# Nanobody mutations at the surface of an mRNA interferase

The target is an mRNA interferase from the Patescibacteria group, and the sequence studied may be a single domain of the protein. The binding site spans loops, strands and helices, and mixes aromatic and aliphatic side chains with several arginines.

Target sequence: MKPGDIWIVHIPELGTHEQSGVRPAVIVASVTKTIVTIIPCTSNKAALRFPFTLSITPTEKNGLTSTSIALIFHIRAIDTSLLKKKAGELSKKDFASIKKEARKLIG

Starting nanobody (VHH) sequence: QVQLQESGGGLVQAGGSLRLSCAASERISSIDVMGWFRQGPGKEREFAAAILVRYRVTYYADSVKGRFTISRDNDKNTVYLQMNSLKPDDTAVYYCAAVTEGYYSYGSSLGLTIYWGQGTQVTVSS

Folding the sequences together gives this model.
């Protein structure tokens, strides 16, 4: 897996473990061999009202099935064991936009 | 389920100050973002301020930057909006909002839940 990839991930801190309760996430960086920084996505377009969100249009290469909202304010490190399946890869343009927005969190 | 209750709105003269409070029914640690939106007469609801709870990062709309301060009190499960140097243009219903993670399913909006408070009126007279 590499930066700009989209993976299907399971995030266990949601209060329930449902086998259908997984989400797309953008791979931002490898921290260690077992720790990766990700930005989860949602299909809830109302999220765009908040800062640190960006819309991603589905493409054949990125593997998304519908317009997805990158929740940059949810950026977090996770264990790579939570990565279930590679869905695709973002375009260079879309990943650059996400990185630009994420840099604002650092100030 | 998160329930949000705003308080602290009212009538204030231009140049004055108000402090809004938003009490959340669940632990703040389960909430990733809390924020304030406002809706003025004849306008759409617009972003005002947010705090990213996990990173302790605050962010403000340009129209309120330097005048408004968002903060939180972990012990009281409460987020505040300190509004200084108020202008008539700040007149609006102010809504508290919280973003939590929920169930995820393929192609579903269940992975993110946005909770809204009922709103509190702020009126700034000239």
């Amino acid at each position: 897996m590499k930066p700009g990839d989209i993976w299907i991930v399971h995030i266990p801190e949601l209060g329930t473990h449902e086998q259908s309760g997984v989400r797309p996430a953008v791979i931002v960086a490898s921290v260690t061999k077992t720790i990766v920084t990700i930005i989860p996505c949602t299909s809830n377009k109302a999220a765009l009202r908040f800062p640190f969100t960006l819309s991603i249009t589905p493409t054949e290469k990125n593997g998304l099935t519908s317009t997805s909202i990158a929740l940059i304010f949810h950026i977090r490190a996770i264990d790579t064991s939570l990565l279930k399946k590679k869905a695709g890869e973002l375009s260079k343009k879309d990943f650059a936009s996400i990185k630009k927005e994420a840099r604002k969190l650092i100030g | 389920q998160v329930q949000l209750q705003e308080s602290g709105g009212g009538l204030v003269q231009a140049g004055g100050s108000l402090r809004l409070s938003c009490a959340a029914s669940e632990r703040i640690s389960s909430i990733d973002v809390m924020g304030w939106f406002r809706q003025g007469p004849g306008k759409e609801r617009e972003f005002a301020a947010a705090i990213l709870v996990r990173y302790r990062v605050t962010y403000y709309a340009d129209s309120v930057k330097g005048r408004f301060t968002i903060s939180r009190d972990n012990d009281k499960n409460t987020v505040y909006l300190q509004m200084n140097s108020l202008k008539p243009d700040d007149t609006a219903v102010y809504y508290c909002a919280a973003v939590t993670e929920g169930y995820y399913s393929y192609g579903s909006s269940l992975g993110l839940t946005i909770y809204w408070g009922q709103g509190t009126q702020v009126t700034v007279s000239s």

All structures and binding outcomes described here are computed, and none has been measured. Residues are numbered sequentially along each chain, without an antibody numbering scheme. Every mutation is in the binder, whose three variable loops are CDR1, CDR2 and CDR3. Each mutant is built on the baseline, meaning the best design so far, and compared with it.

## The middle and end of CDR3

Predicted binding after Y104L, S105F and I114W together is much weaker. In the starting design, binder Tyr104 lies against target Val22 and Arg23 and shares a backbone hydrogen bond with Val22, which binder Ser105 only grazes. Binder Ile114 rests on target Ala46 and Phe50. The mutant cannot be placed reliably on the target, so its contacts are unknown. Tryptophan may be too bulky for position 114, but the three effects cannot be separated. The starting design remains the baseline.

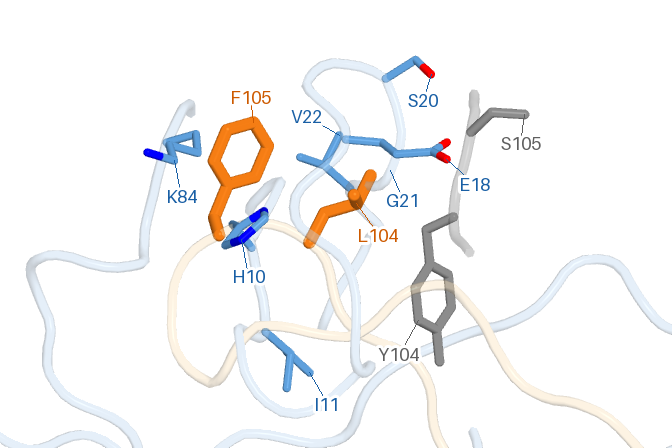
Y104L and S105F are laid onto the earlier pose near target Ser20, Gly21 and Val22, with old side chains in gray, new ones in orange and target residues in blue. In every panel, a dashed line is a polar contact in that particular model; only those that persist from model to model count as bonds in the text.

With I114V alone, the modelled hold of the binder on the target loosens, and the mutation is dropped. Valine keeps the branching of isoleucine but is one carbon smaller. Again no dependable pose emerges, so the explanation is an inference: the full isoleucine side chain may be needed to cover target Ala46 and Phe50.

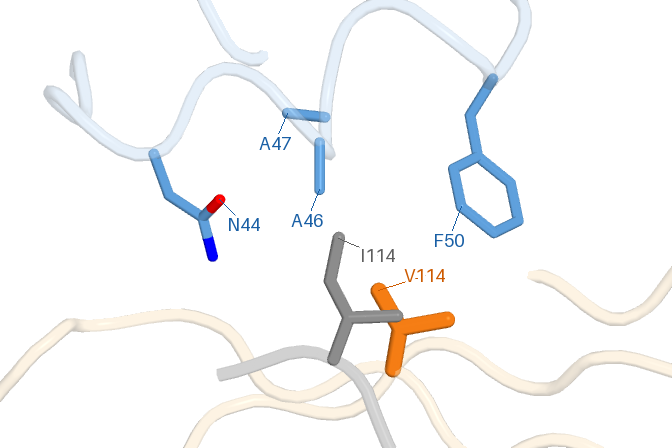
I114V is shown with target Asn44, Ala46, Ala47 and Phe50.

## CDR2 near target Leu105

The CDR2 mutation L52I improves predicted binding relative to the baseline. Binder Leu52 sits against target Phe52 and Phe73. Isoleucine keeps both contacts and also reaches target Leu105, while binder Asp32 gains a contact with target Phe73. Because the two side chains have the same size, the benefit probably comes from shape, with the shifted branch fitting this hydrophobic patch more closely. L52I enters the baseline.

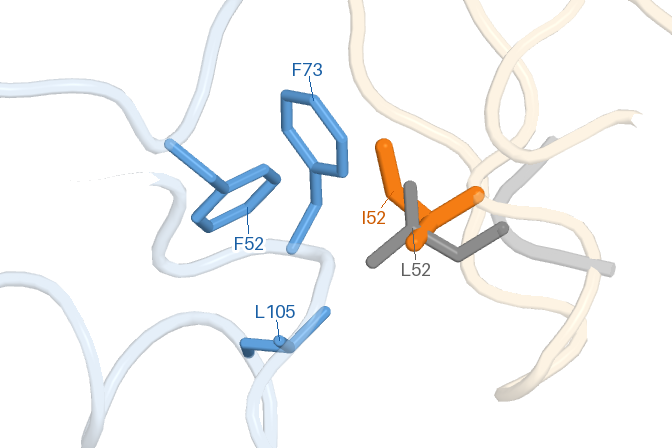
L52I is shown with target Phe52, Phe73 and Leu105.

The V57K mutant, also in CDR2, shows essentially no change in computed affinity and is not kept. Both valine and lysine touch target Leu105. The hydrocarbon stem of lysine can plausibly stand in for valine while its charged tip stays in water.

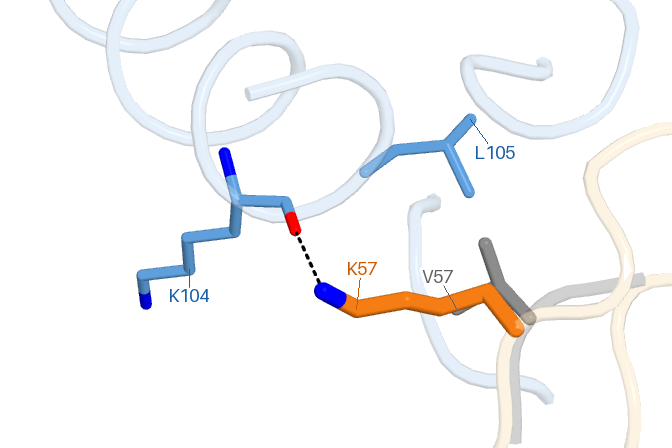
V57K is shown beside target Lys104 and Leu105.

## Along the CDR3 loop

Comparing S108L with the baseline gives a tie in predicted binding. Binder Ser108 has no consistent partner on the target, whereas leucine reaches target Ile11 and Pro40 and the binder shifts its position. The rearrangement may offset whatever the new hydrophobic contacts provide. Serine stays.

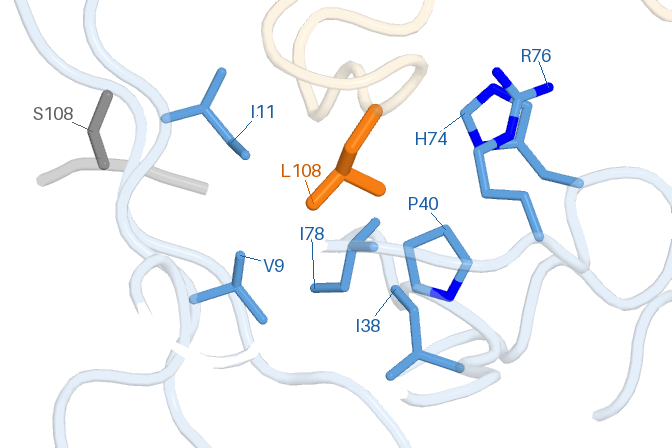
S108L is shown near target Val9, Ile11 and Pro40, with the old binder laid onto the new pose.

Expected binding after V99I is about the same. In the baseline, binder Val99 leans on target Phe50, and the longer isoleucine touches target Phe73 as well. There appears to be room for another carbon beside these rings but little reward for adding it, and valine is retained.

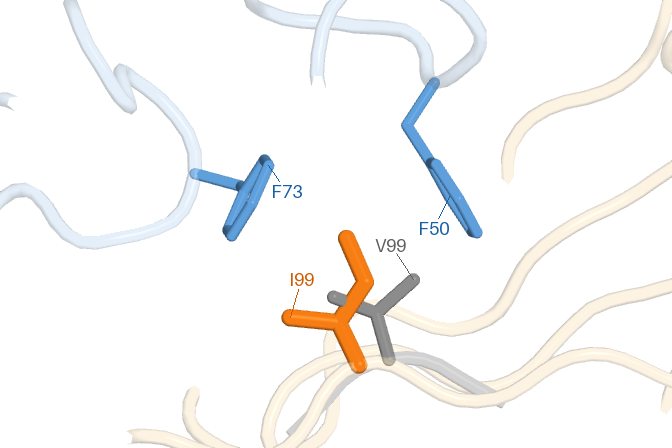
V99I is shown with target Phe50 and Phe73.

With Y103S, the predicted hold on the target is essentially unchanged. Binder Tyr103 lies over target Ser20 and Gly21, while the small serine makes no lasting contact. The salt bridge from binder Glu101 to target Arg23 also disappears. These interactions seem to contribute little in this baseline, which keeps its tyrosine.

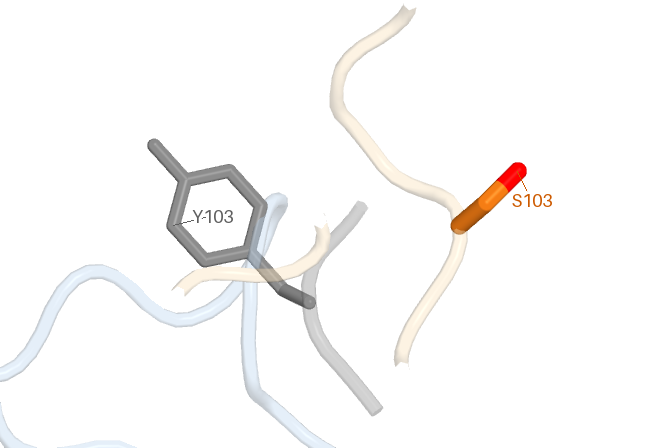
Y103S is shown with the old binder laid onto the new pose and no target residue near enough to draw.

The paired mutations G111A and I114R greatly weaken predicted binding and are discarded. Binder Gly111 only brushes target Thr42, binder Ile114 covers target Ala46 and Phe50, and the mutant has no trustworthy placement. Arginine would bring a positive charge onto a nonpolar patch close to target Arg49, while alanine could restrict a backbone turn that glycine allows. Either could be responsible, although the loss with I114V already suggests that position 114 is sensitive.

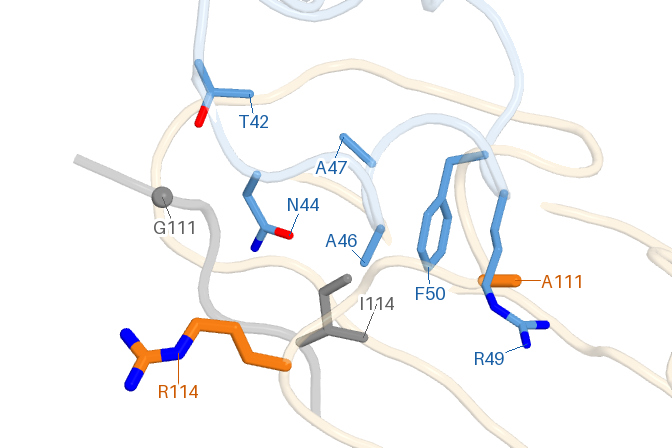
I114R and G111A are laid onto the earlier pose near target Thr42, Ala46, Arg49 and Phe50.

## Acidic binder residues facing target His74

The CDR1 mutant D32E shows no appreciable change in modelled affinity. Binder Asp32 contacts target Phe73, and glutamate, with the same charge on a longer side chain, touches both Phe73 and His74 of the target. Either acid appears to fit, and the baseline keeps aspartate.

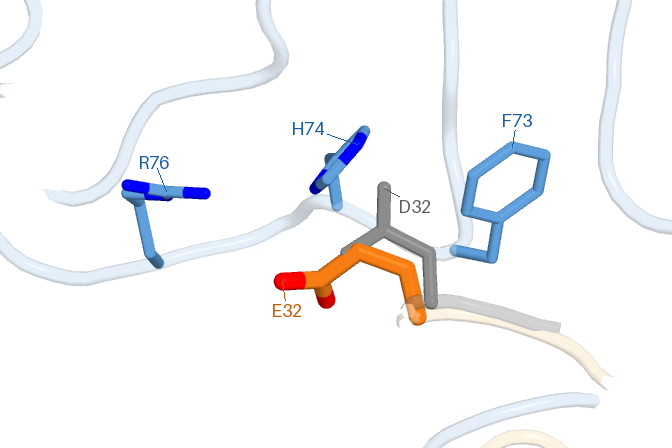
D32E is shown with target Phe73, His74 and Arg76.

Set against the baseline, the CDR3 double mutant E101Q and S109T ties in predicted binding. Binder Glu101 forms salt bridges with target Arg23 and Arg76, lies against target Arg23 and His74, and hydrogen-bonds to that histidine. Neutral glutamine keeps only the hydrogen bond. Threonine at binder position 109 loses the faint contact that serine has with target Thr42 and Ser43. The salt bridges may be worth little overall, perhaps because pairing charges requires stripping water from them. Neither mutation is adopted.

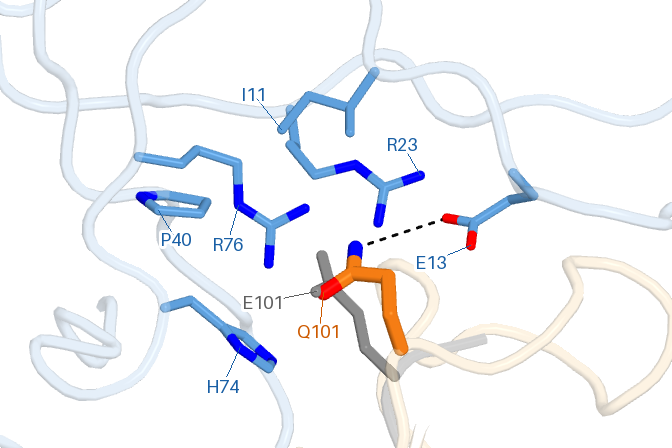
E101Q is shown with target Arg23, His74 and Arg76.

## CDR3 between target Thr42 and Leu71

Computed binding after L112H is far weaker. Binder Leu112 nestles among target Thr42, Ala47 and Leu71 and makes a backbone hydrogen bond with target Asn44. The histidine mutant yields no reliable pose. A polar ring is probably a poor match for this largely nonpolar hollow, and leucine stays.

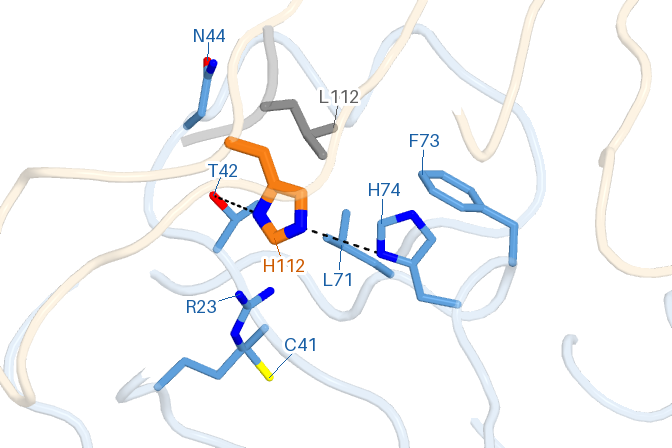
L112H is shown with target Thr42, Asn44, Leu71 and Phe73.

With L112P, the predicted hold on the target loosens sharply. Proline touches target Thr42 and Asn44 and preserves the backbone hydrogen bond, but no longer reaches target Ala47 or Leu71. The binder also moves, and its Glu101 loses the salt bridge to target Arg23. The hydrogen bond alone is apparently insufficient: the short, rigid ring probably underfills the hollow and may distort the loop. The baseline is unchanged.

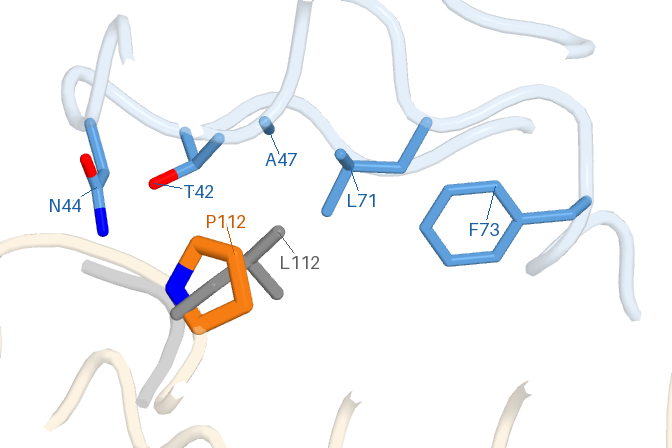
L112P is shown with target Thr42, Asn44, Ala47 and Leu71.

## Side-chain and backbone contacts of CDR2 and CDR3

The CDR2 mutation Y55F improves modelled binding over the baseline. Binder Tyr55 rests on target Ile75 and Leu105 and hydrogen-bonds to the Ile75 backbone. Phenylalanine, which lacks the hydroxyl, keeps both nonpolar contacts, and binder Arg54 now supplies a hydrogen bond to the backbone of the same target residue. A plausible reading is that the plain ring suits the hydrophobic surface while its neighbor takes over the polar role. Y55F joins L52I in the baseline.

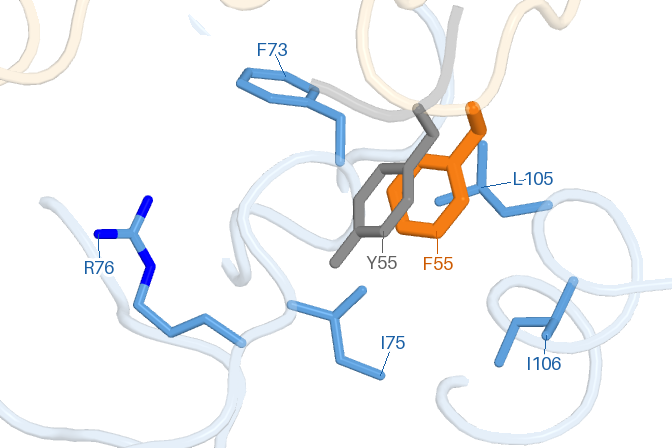
Y55F is shown with target Ile75, Leu105 and Ile106.

The mutant combining Y59R in CDR2 with S109G in CDR3 shows a gain in predicted affinity. Binder Arg59 lies against target Pro51 and Phe52, just as the tyrosine does. Binder Ser109 contacts target Arg23 in this baseline, whereas glycine only skims target Thr42 and Ser43. These contacts do not explain the gain. Glycine might let CDR3 bend more comfortably, but neither mutation is tested alone. Both are carried forward.

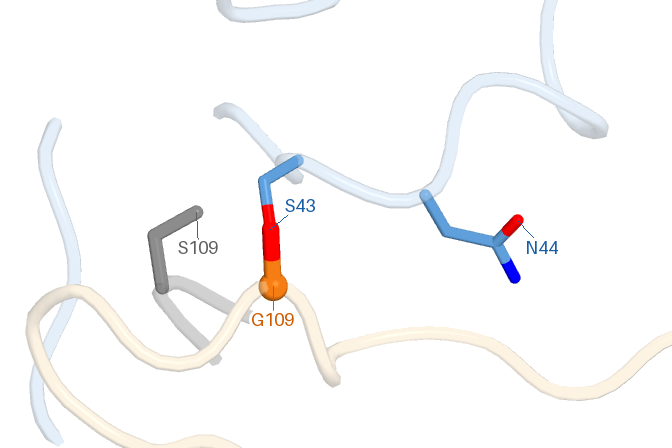
S109G is shown near target Ser43 and Asn44, with the old binder laid onto the new pose.

When R54G in CDR2 and Y106N in CDR3 are tested together, the predicted advantage goes to the baseline by a wide margin. Glycine loses the hydrogen bond from binder Arg54 to the backbone of target Ile75. Neither tyrosine nor asparagine at binder position 106 has a persistent target contact, and a new hydrogen bond from binder Glu101 to target His74 does not make up the loss. Removing the arginine is the more visible explanation, but Y106N could also alter the shape of CDR3. Both mutations are dropped.

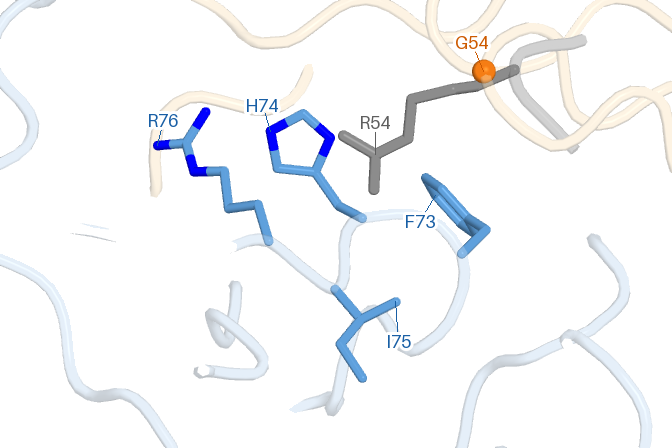
R54G is shown with target Phe73, His74, Ile75 and Arg76.

Predicted binding after R59Y, E101V and L110F together is stronger. The restored binder Tyr59 touches target Pro51 but lacks the arginine's contact with target Phe52. In CDR3, Val101 gives up the glutamate's salt bridge to target Arg76, keeps contact with target His74, and adds target Leu71 and Phe73. Binder Leu110 scarcely meets target Thr42 and Ser43, whereas phenylalanine settles against target Val9, Arg23, Pro40 and Cys41, with backbone hydrogen bonds to Cys41 and Thr42.

Neighboring residues adjust as well. Binder Tyr103 gains a contact with target Ile11 and a backbone hydrogen bond with target Arg23, while binder Asp32 and Tyr104 lose packing against target His74 and Ser20, respectively. Binder Arg54 now lies near target Arg76, a potentially repulsive pairing. Broader nonpolar contact and new backbone bonds probably outweigh these costs, although no single mutation can be credited. All three enter the baseline.

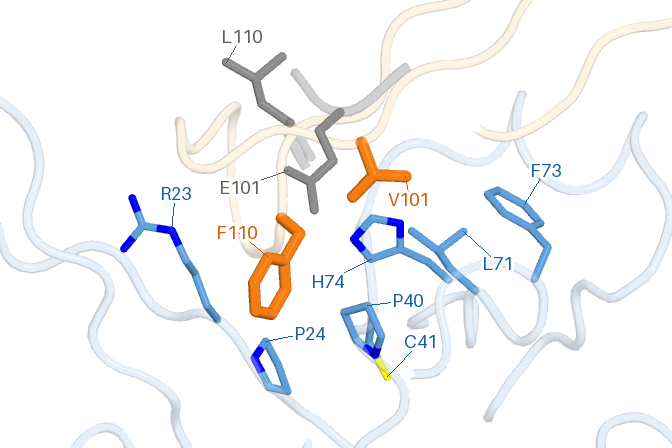
L110F and E101V are shown with target Arg23, Pro40, Cys41, Leu71, Phe73 and His74, with the old binder laid onto the new pose.

With L112F in CDR3, the expected hold on the target is about the same. Phenylalanine preserves the leucine's contacts with target Thr42, Asn44, Ala47 and Leu71, along with the backbone hydrogen bond, and adds target Phe50 and Phe73. Binder Tyr104 gains target Leu14, but binder Tyr106 loses a backbone hydrogen bond with target Ser43 and binder Ile114 loses contact with target Ala46. Gains and losses may cancel. Since a large ring is tolerated here, the loss with histidine more likely reflects polarity than size. Leucine is retained.

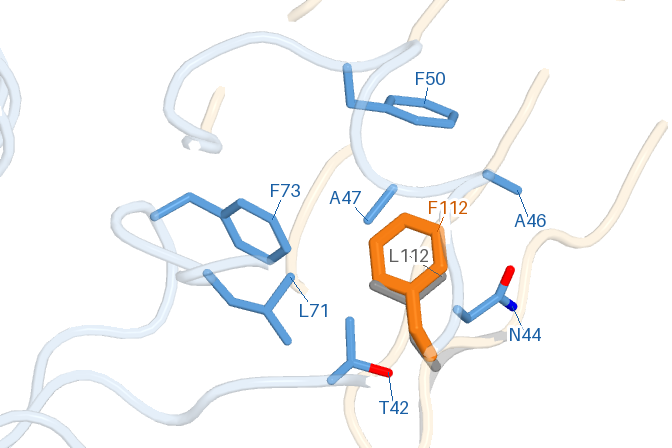
L112F is shown with target Thr42, Ala47, Phe50, Leu71 and Phe73.

## The interface as a whole

The best design carries L52I, Y55F, E101V, S109G and L110F, with position 59 returned to its original tyrosine. It is predicted to bind far better than the starting nanobody, and its interface is modelled with confidence.

Final sequence: QVQLQESGGGLVQAGGSLRLSCAASERISSIDVMGWFRQGPGKEREFAAAIIVRFRVTYYADSVKGRFTISRDNDKNTVYLQMNSLKPDDTAVYYCAAVTVGYYSYGSGFGLTIYWGQGTQVTVSS

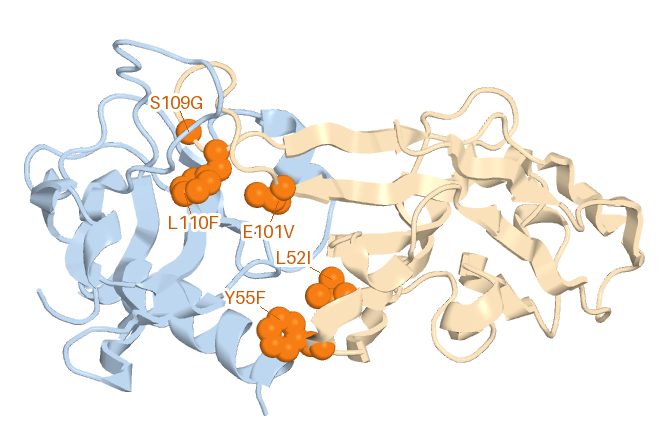
The final complex is shown with the target in pale blue, the binder in pale orange and the side chains that differ from the start as orange spheres.

The predictions favor a binder that covers the target's hydrophobic patches with closely fitting side chains. In CDR2, this means a branched aliphatic residue, Ile52, against target Phe52, Phe73 and Leu105, and a nonpolar ring, Phe55, against target Ile75, Leu105 and Ile106. Beside them, binder Arg54 provides a hydrogen bond to the target backbone and appears worth preserving. Binder framework residues Phe37, Phe47 and Trp116 cover target Arg49 through Pro51, though no mutant tests them.

In CDR3, the predictions favor isoleucine at 114 and a sizeable nonpolar residue at 112, either leucine or phenylalanine. They also favor a small hydrophobic residue at 101, glycine at 109 and an aromatic ring at 110, each supported only in combination with other mutations. Salt bridges from position 101 appear dispensable despite the nearby target arginines, and the larger side chains tried at 32, 57, 99 and 108 bring no predicted benefit. The changes to avoid are histidine or proline at 112 and shortening Ile114, with bulky or charged residues at 114 and the removal of Arg54 also suspect on the evidence of combined mutants.